The binding site on the bacterial addiction module toxin RelE posed a problem of mixed chemistry. On this largely helical surface, leucines and aromatic rings lay among acidic and basic side chains, so a binder had to cover nonpolar groups without leaving buried charges unpaired. Variants of a nanobody were each built from, and compared with, the best design so far, termed the reference. All structures and effects were computed, and none was checked by experiment.

Target sequence: MKLLRFLGDSLTCLREFPEDAKHDAGYQLDKVQRGEQPDDFKPMPSIGKGVEEIRVRDDSGTFRVIYTARLANAVYVLHAFQKKTQATAKRDIELAKKRFIELARGAQ

Starting nanobody sequence: EVKLVESGGGLVQPGGSLRLSCAASGGMIVLFAMGWYRQTPGKQRDLVADISDRGSTNYGDSVKGRFTISRDNTKNTVYLQMNSLKPEDTAVYYCARQEPVLSGFSFRTYKYWGQGTQVTVSS

This is the structural model for those sequences.
């Protein structure tokens, strides 16, 4: 099982999800730590190769967890957020990309 | 699968202390509430203590002031410090991790349980 690391404020963001969404995200990340795929995910090549997005639905909206498991040492959570608008999603994608670039540089 | 392994149980005299540990593997604890329950033969499991993912604690009335639950997310482990033990504390102690609550439920649901550790308090 790979370790789980939360970059930036991603753990804080996950903790702010509604309880059901937070726990479902945790369950999906458990699967990723074991080398399994989440139940509902999307590749995110615009952020980087091997970056994926867990999609979590809740009564209050749709939540996203952007992560990569491509590094052998850990699963890295890059960002977590609620998708409210296209403009909000763009900002969140750019944050995840910044964190991925920083992560990739450190792995070199 | 998520596995929970309790340790630290044993035989102790009244007034003594024990520290139980619950090590989680195959999954995280950092996003979940964790709890300690105990069971005597022929009875349902009773809440001893639980701790939220943010560290808020809750205790059963019979153990309040004597037992302390804590968590160490970096070690993926939950602890129960048991002080001033009484014969009535004799039970099998189980660790549990909260699981996703389906929409419409008003209370916590625990899916993952350890196999238990025996605590015996006798003179």
């Amino acid at each position: 099982m790979k370790l789980l690391r939360f970059l930036g404020d991603s753990l804080t963001c996950l903790r702010e999800f509604p309880e059901d969404a937070k726990h479902d995200a945790g369950y999906q990340l458990d699967k990723v730590q074991r080398g399994e795929q989440p139940d509902d995910f999307k590749p995110m090549p615009s952020i980087g190769k091997g970056v994926e997005e867990i999609r979590v639905r809740d009564d209050s909206g749709t939540f996203r967890v952007i992560y990569t498991a491509r590094l052998a040492n850990a699963v890295y959570v890059l960002h977590a957020f609620q998708k409210k608008t296209q403009a909000t999603a763009k900002r969140d994608i750019e944050l995840a990309k910044k964190r991925f670039i920083e992560l990739a540089r450190g792995a070199q | 699968e998520v596995k929970l392994v309790e340790s630290g149980g044993g035989l102790v005299q009244p007034g003594g202390s024990l520290r139980l540990s619950c090590a989680a593997s195959g999954g995280m604890i950092v996003l979940f509430a964790m709890g300690w329950y105990r069971q005597t033969p022929g009875k349902q499991r009773d809440l001893v203590a639980d701790i939220s993912d943010r560290g808020s604690t809750n205790y059963g009335d019979s153990v309040k002031g004597r037992f302390t639950i804590s968590r160490d997310n970096t070690k993926n482990t939950v602890y129960l410090q048991m002080n001033s033990l009484k014969p009535e504390d004799t039970a099998v102690y189980y660790c549990a991790r909260q699981e996703p609550v389906l929409s419409g439920f008003s209370f916590r649901t625990y899916k993952y349980w350890g196999q238990g550790t025996q605590v015996t308090v006798s003179s």

Residues were numbered sequentially along each chain, without an antibody numbering scheme, and belonged to the nanobody unless marked as the target's.

The first variant combined p.Val30Trp in CDR1 with p.Leu102Tyr in CDR3. Val30 had rested against target Phe6 and Leu11, while Leu102 had grazed target Asp20. Predicted binding by this variant trailed that of the reference. No reliable pose emerged, but tryptophan may have been too large for the nonpolar patch that held valine.

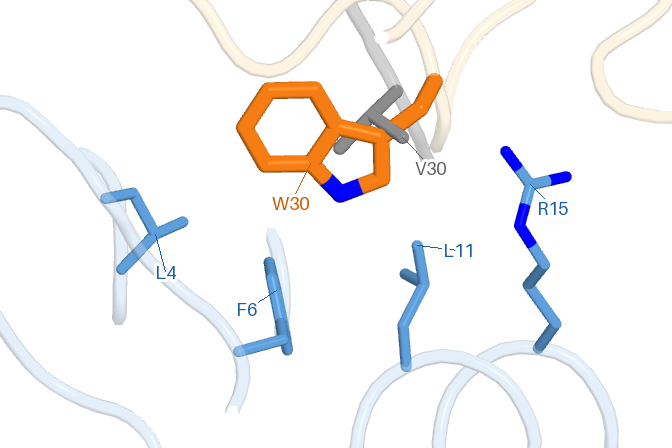
The p.Val30Trp site with target Leu4, Phe6, Leu11 and Arg15; close-ups show the old side chain in gray, the new in orange and target residues in blue. In every panel, a dashed line is a polar contact in that particular model; only those that persist from model to model count as bonds in the text.

The mutations p.Pro100Arg and p.Val101His altered neighbors in CDR3, where Pro100 had lain against target His23 and Val101 had brushed target Asp20. This variant was predicted to engage the target less strongly than the reference did. Its placement was uncertain; losing the rigid proline ring possibly disturbed the loop.

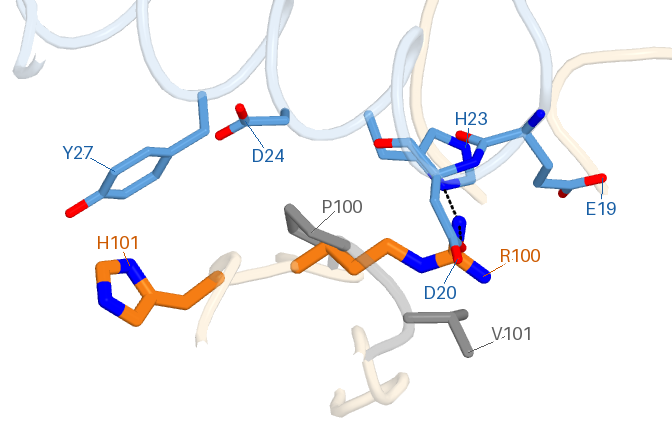
Mutations p.Pro100Arg and p.Val101His with target Glu19, Asp20, His23, Asp24 and Tyr27.

Another variant joined p.Gly27Arg and p.Arg97Asn to p.Val101His. Gly27 had lightly touched target Met1, Asp30 and Gln33, Arg97 had formed a salt bridge with target Asp30, and Val101 had skimmed target Asp20. Under these mutations, computed affinity went down. New contacts could not be assigned, although neutral asparagine could not have preserved the salt bridge.

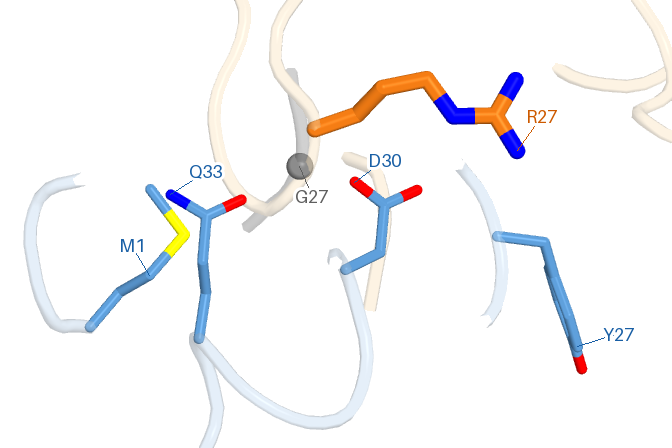
Mutation p.Gly27Arg, overlaid on the earlier pose, with target Met1, Tyr27, Asp30 and Gln33.

Next came p.Gly26Ser, p.Asp53Lys and p.Ser103Asp. Nanobody Gly26 had made a backbone hydrogen bond to target Arg34, Asp53 in CDR2 had paired with target Lys22 near target Glu19, and Ser103 had grazed target Asp20 and Asp59. Modelled binding fell short of that of the reference. The geometry was unresolved, but both new charges plausibly faced repulsion from the former partners of those positions.

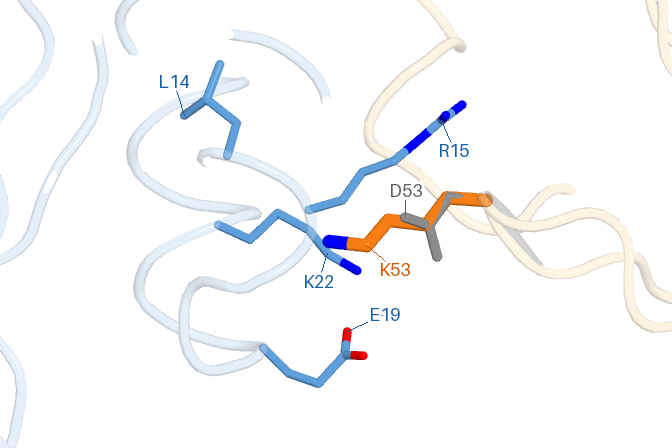
Mutation p.Asp53Lys, overlaid on the earlier pose, with target Leu14, Arg15, Glu19 and Lys22.

The pair p.Val30Met and p.Gln98Ser replaced the valine against target Phe6 and Leu11 and a glutamine that had leaned on and hydrogen-bonded to target His23. The variant was expected to bind less strongly than the reference. It could not be placed reliably; serine may have been too short to reach the histidine, or methionine too long for the patch.

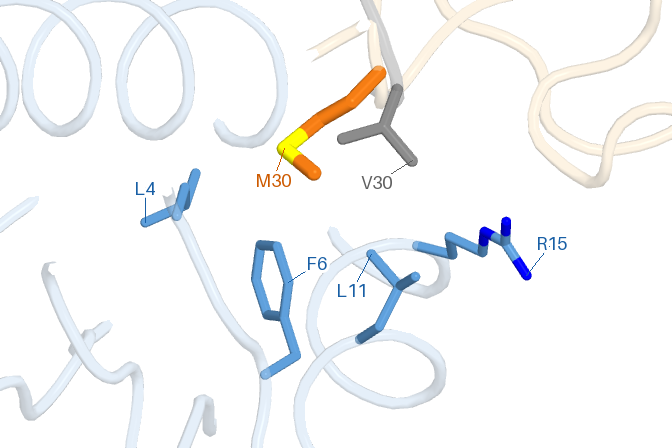
Mutation p.Val30Met with target Leu4, Phe6, Leu11 and Arg15.

In CDR3, p.Glu99Gly accompanied p.Leu102Ser. Glu99 had lacked a stable contact, and Leu102 had only brushed target Asp20. Under these mutations, predicted affinity rose sharply, and the variant became the reference. Gly99 grazed target His23 and Ser102 had no lasting partner, so direct contacts did not explain the gain. Removing a carboxylate from a loop near acidic target residues may have eased repulsion, or glycine may have let the loop settle differently.

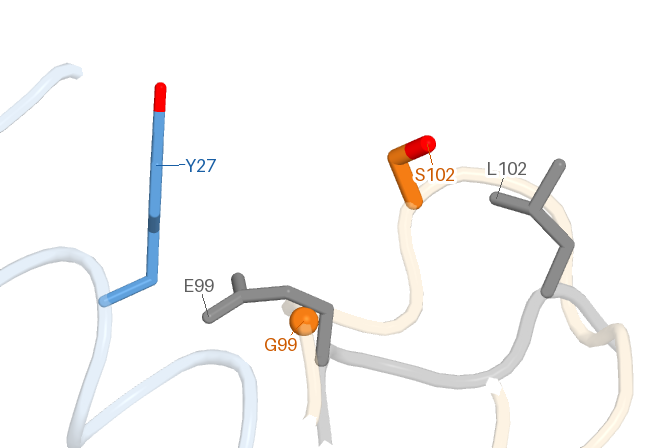
Mutations p.Glu99Gly and p.Leu102Ser with target Tyr27.

On this background, p.Gly26Leu and p.Arg97Leu replaced the glycine whose backbone bonded to target Arg34 and the arginine paired with target Asp30. Computed binding lagged far behind that of the reference. No dependable pose was obtained. Leucine could not supply the charge at position 97 and may have crowded the backbone at position 26.

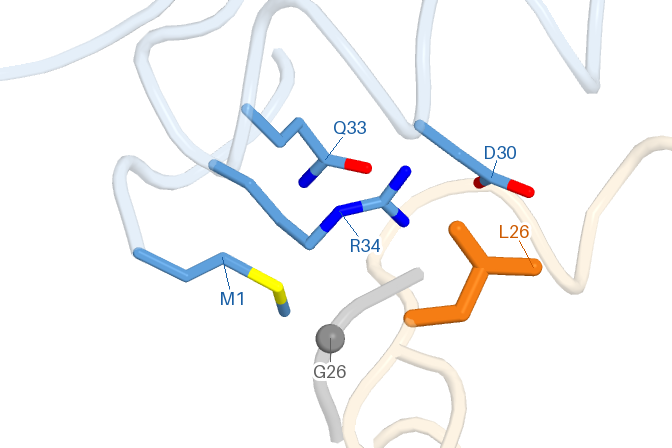
Mutation p.Gly26Leu, overlaid on the earlier pose, with target Met1, Asp30, Gln33 and Arg34.

The mutations p.Phe32Tyr, p.Arg54Gly and p.Arg108Glu spanned all three CDRs. Phe32 had covered target His23 and Gly26; Arg54 had lain along target Arg15 and bonded to its backbone, close to target Lys22; Arg108 had no stable partner. The variant was predicted to engage the target far less strongly than the reference did. Its contacts were indeterminate, but losing the Arg54 side chain or burying a tyrosine hydroxyl could have been costly.

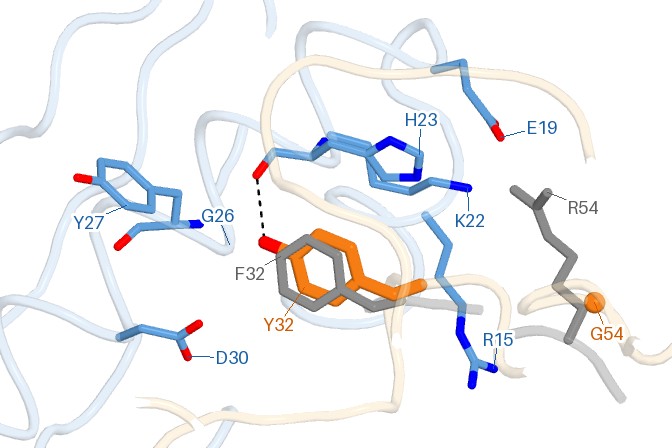
Mutations p.Phe32Tyr and p.Arg54Gly with target residues including Arg15, Lys22, His23 and Gly26.

A further variant carried p.Gly27Ser and p.Phe107Asn. Gly27 had skimmed target Met1, Asp30 and Gln33, whereas Phe107 had made no persistent contact. With this pair, modelled affinity dropped steeply. The pose was uncertain, and the earlier contacts offered little explanation, although CDR1 may have needed the backbone freedom of glycine.

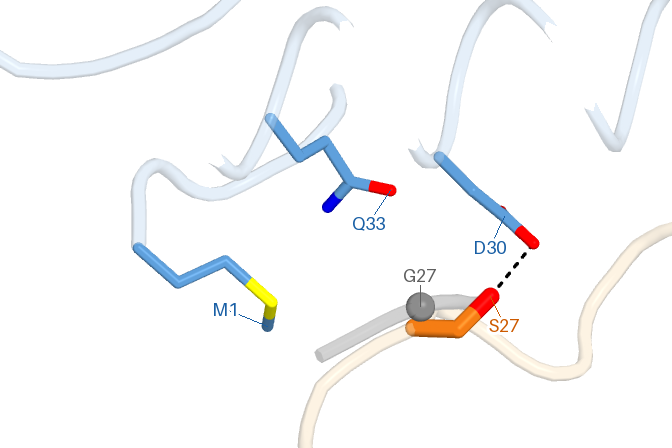
Mutation p.Gly27Ser with target Met1, Asp30 and Gln33.

The mutations p.Asp53Ser and p.Val101Leu changed the aspartate paired with target Lys22 and the valine that now rested on target Asp20. Predicted binding trailed that of the reference by a wide margin. Without a trustworthy pose, loss of the salt bridge was a plausible cause, though a larger hydrophobic group beside an acid could also have contributed.

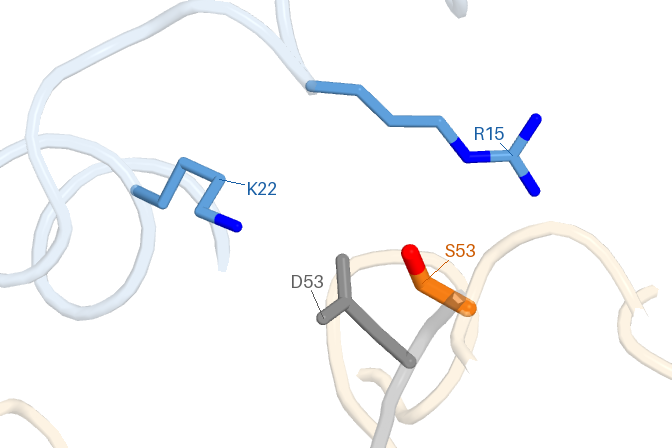
Mutation p.Asp53Ser with target Arg15 and Lys22.

Two conservative mutations, p.Arg97Lys and p.Phe107Tyr, were then combined. Arg97 had bridged to target Asp30, and Phe107 had no regular partner. The variant was computed to engage the target much less strongly than the reference did. Neither Lys97 nor Tyr107 held a stable contact. The salt bridge thus disappeared despite the retained charge, suggesting that it required the reach or the forked guanidinium group of arginine.

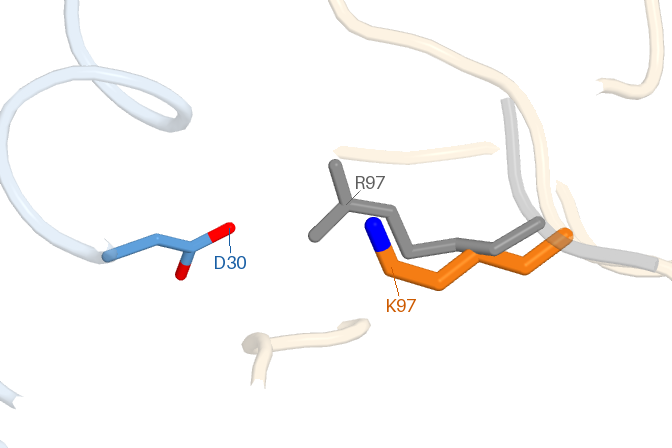
Mutation p.Arg97Lys with target Asp30.

The next variant contained p.Gly26Ile, p.Leu31Val and p.Val101Asp. Nanobody Gly26 had bonded to target Arg34, Leu31 had nestled against target Leu14 and Lys22, and Val101 had met target Asp20. Under these mutations, expected affinity fell greatly. No pose was well supported. Crowding at position 26, shorter reach at 31 and repulsion between acids at 101 were all possible causes.

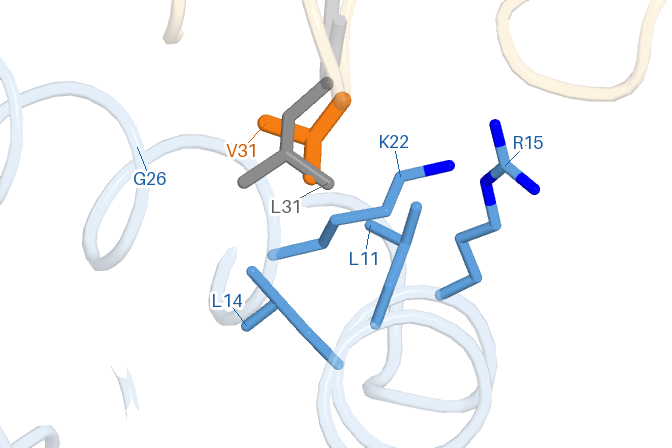
Mutation p.Leu31Val with target Leu11, Leu14, Arg15, Lys22 and Gly26.

With p.Phe32Trp and p.Asp53Phe, aromatic side chains replaced the ring over target His23 and Gly26 and the acid paired with target Lys22. Modelled binding was far weaker than that of the reference. The arrangement remained undefined, but the salt bridge was necessarily lost, and the larger rings may not have fitted against the target helix.

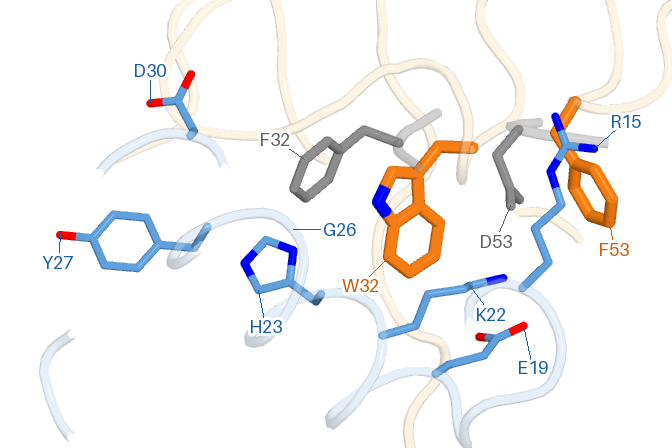
Mutations p.Phe32Trp and p.Asp53Phe with target residues including Glu19, Lys22, His23 and Gly26.

Three charges were introduced by p.Met28Asp, p.Val101Arg and p.Ser106Arg. Met28 had lain against target Leu4, Gly26 and Leu29, with a backbone hydrogen bond to target Asp30. Val101 had rested on target Asp20, and Ser106 had lacked a stable contact. The variant was predicted to engage the target more strongly than the reference did, and replaced it.

Arg101 lay against target Asp20 and Asp24, formed salt bridges with both and with target Asp58, and made a backbone hydrogen bond to target Asp24. Asp28 kept only target Leu4 as a packing partner, while its backbone bonded to target Asp30 and Gln33. Arg106 found no lasting partner. Charge pairing by Arg101 was the likeliest source of the gain, although no variant isolated it.

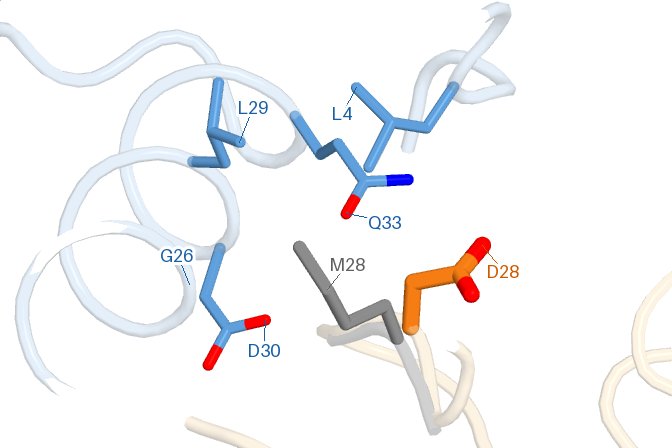
Mutation p.Met28Asp with target Leu4, Gly26, Leu29, Asp30 and Gln33.

The mutations p.Gly27Asp and p.Arg54Phe followed. Gly27 had still grazed target Met1, Asp30 and Gln33, and Arg54 had lain along target Arg15, bonding to its backbone. Under this pair, computed affinity declined sharply. The variant could not be positioned with confidence. Asp27 may have been repelled by target Asp30, and a phenyl ring could not donate the hydrogen bond that arginine had provided.

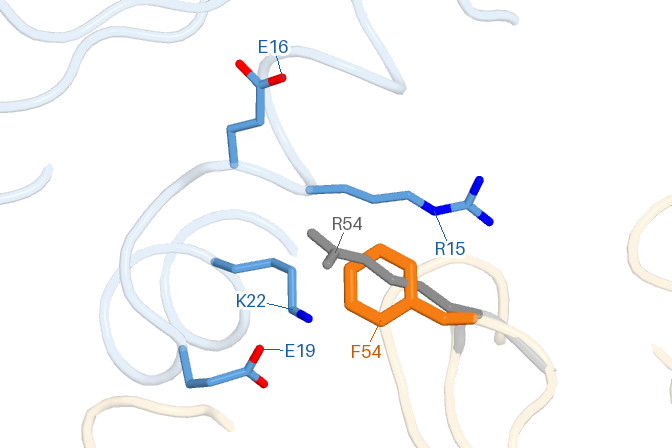
Mutation p.Arg54Phe, overlaid on the earlier pose, with target Arg15, Glu16, Glu19 and Lys22.

The reversion p.Asp28Met was combined with p.Phe107Gly. Asp28 had touched target Leu4 and made backbone bonds to target Asp30 and Gln33, while Phe107 had remained without a steady partner. Predicted binding surpassed that of the reference, and both mutations were retained. Met28 regained target Gly26 and Leu29 and kept the contacts made by aspartate, although Arg101 lost its salt bridge to target Asp20. Fuller nonpolar packing probably helped, but an effect of Gly107 on CDR3 could not be excluded.

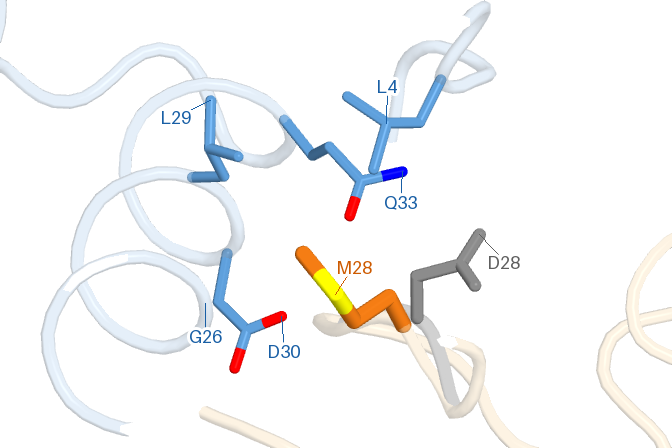
Mutation p.Asp28Met with target Leu4, Gly26, Leu29, Asp30 and Gln33.

This variant was the best overall, with a confidently modelled interface and predicted binding far above that of the starting nanobody. It carried p.Glu99Gly, p.Val101Arg, p.Leu102Ser, p.Ser106Arg and p.Phe107Gly, all in CDR3.

Final nanobody sequence: EVKLVESGGGLVQPGGSLRLSCAASGGMIVLFAMGWYRQTPGKQRDLVADISDRGSTNYGDSVKGRFTISRDNTKNTVYLQMNSLKPEDTAVYYCARQGPRSSGFRGRTYKYWGQGTQVTVSS

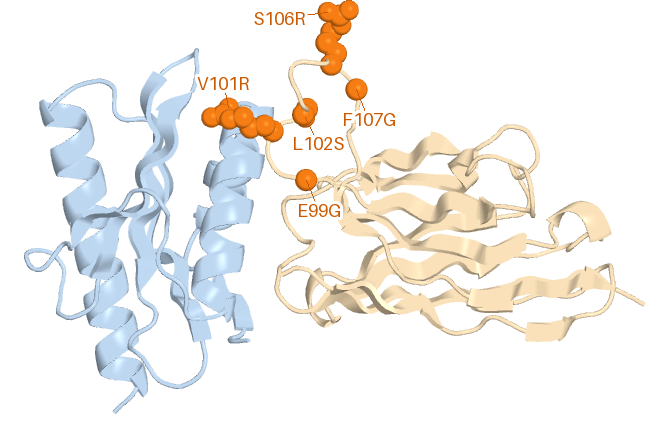
The final complex, with the target in pale blue, the nanobody in pale orange and side chains differing from the start as orange spheres.

Because mutations came in groups, the preferences at single positions were inferences. In CDR1, the predictions favored closely fitted nonpolar side chains: Met28 on target Leu4 and Leu29, Val30 on target Phe6 and Leu11, Leu31 on target Leu14 and Lys22, and Phe32 on target His23 and Gly26. They also favored glycine at nanobody positions 26 and 27, the former bonding through its backbone to target Arg34.

Elsewhere they favored matched charges: Asp53 with target Lys22, Arg54 with target Glu19 and the backbone of target Arg15, Arg97 with target Asp30, and Arg101 with target Asp24 and Asp58. Gln98 added a hydrogen bond to target His23, Pro100 rested on target Tyr27, and the Ser102 backbone bonded to target Asp20. The predictions argued against resizing the side chains at positions 30 to 32, removing the acid at 53, replacing Arg97 even with lysine, and placing acids in the stretch of CDR3 facing the target's aspartates. There they favored a long, positively charged side chain at 101, with small, neutral residues at 99 and 102.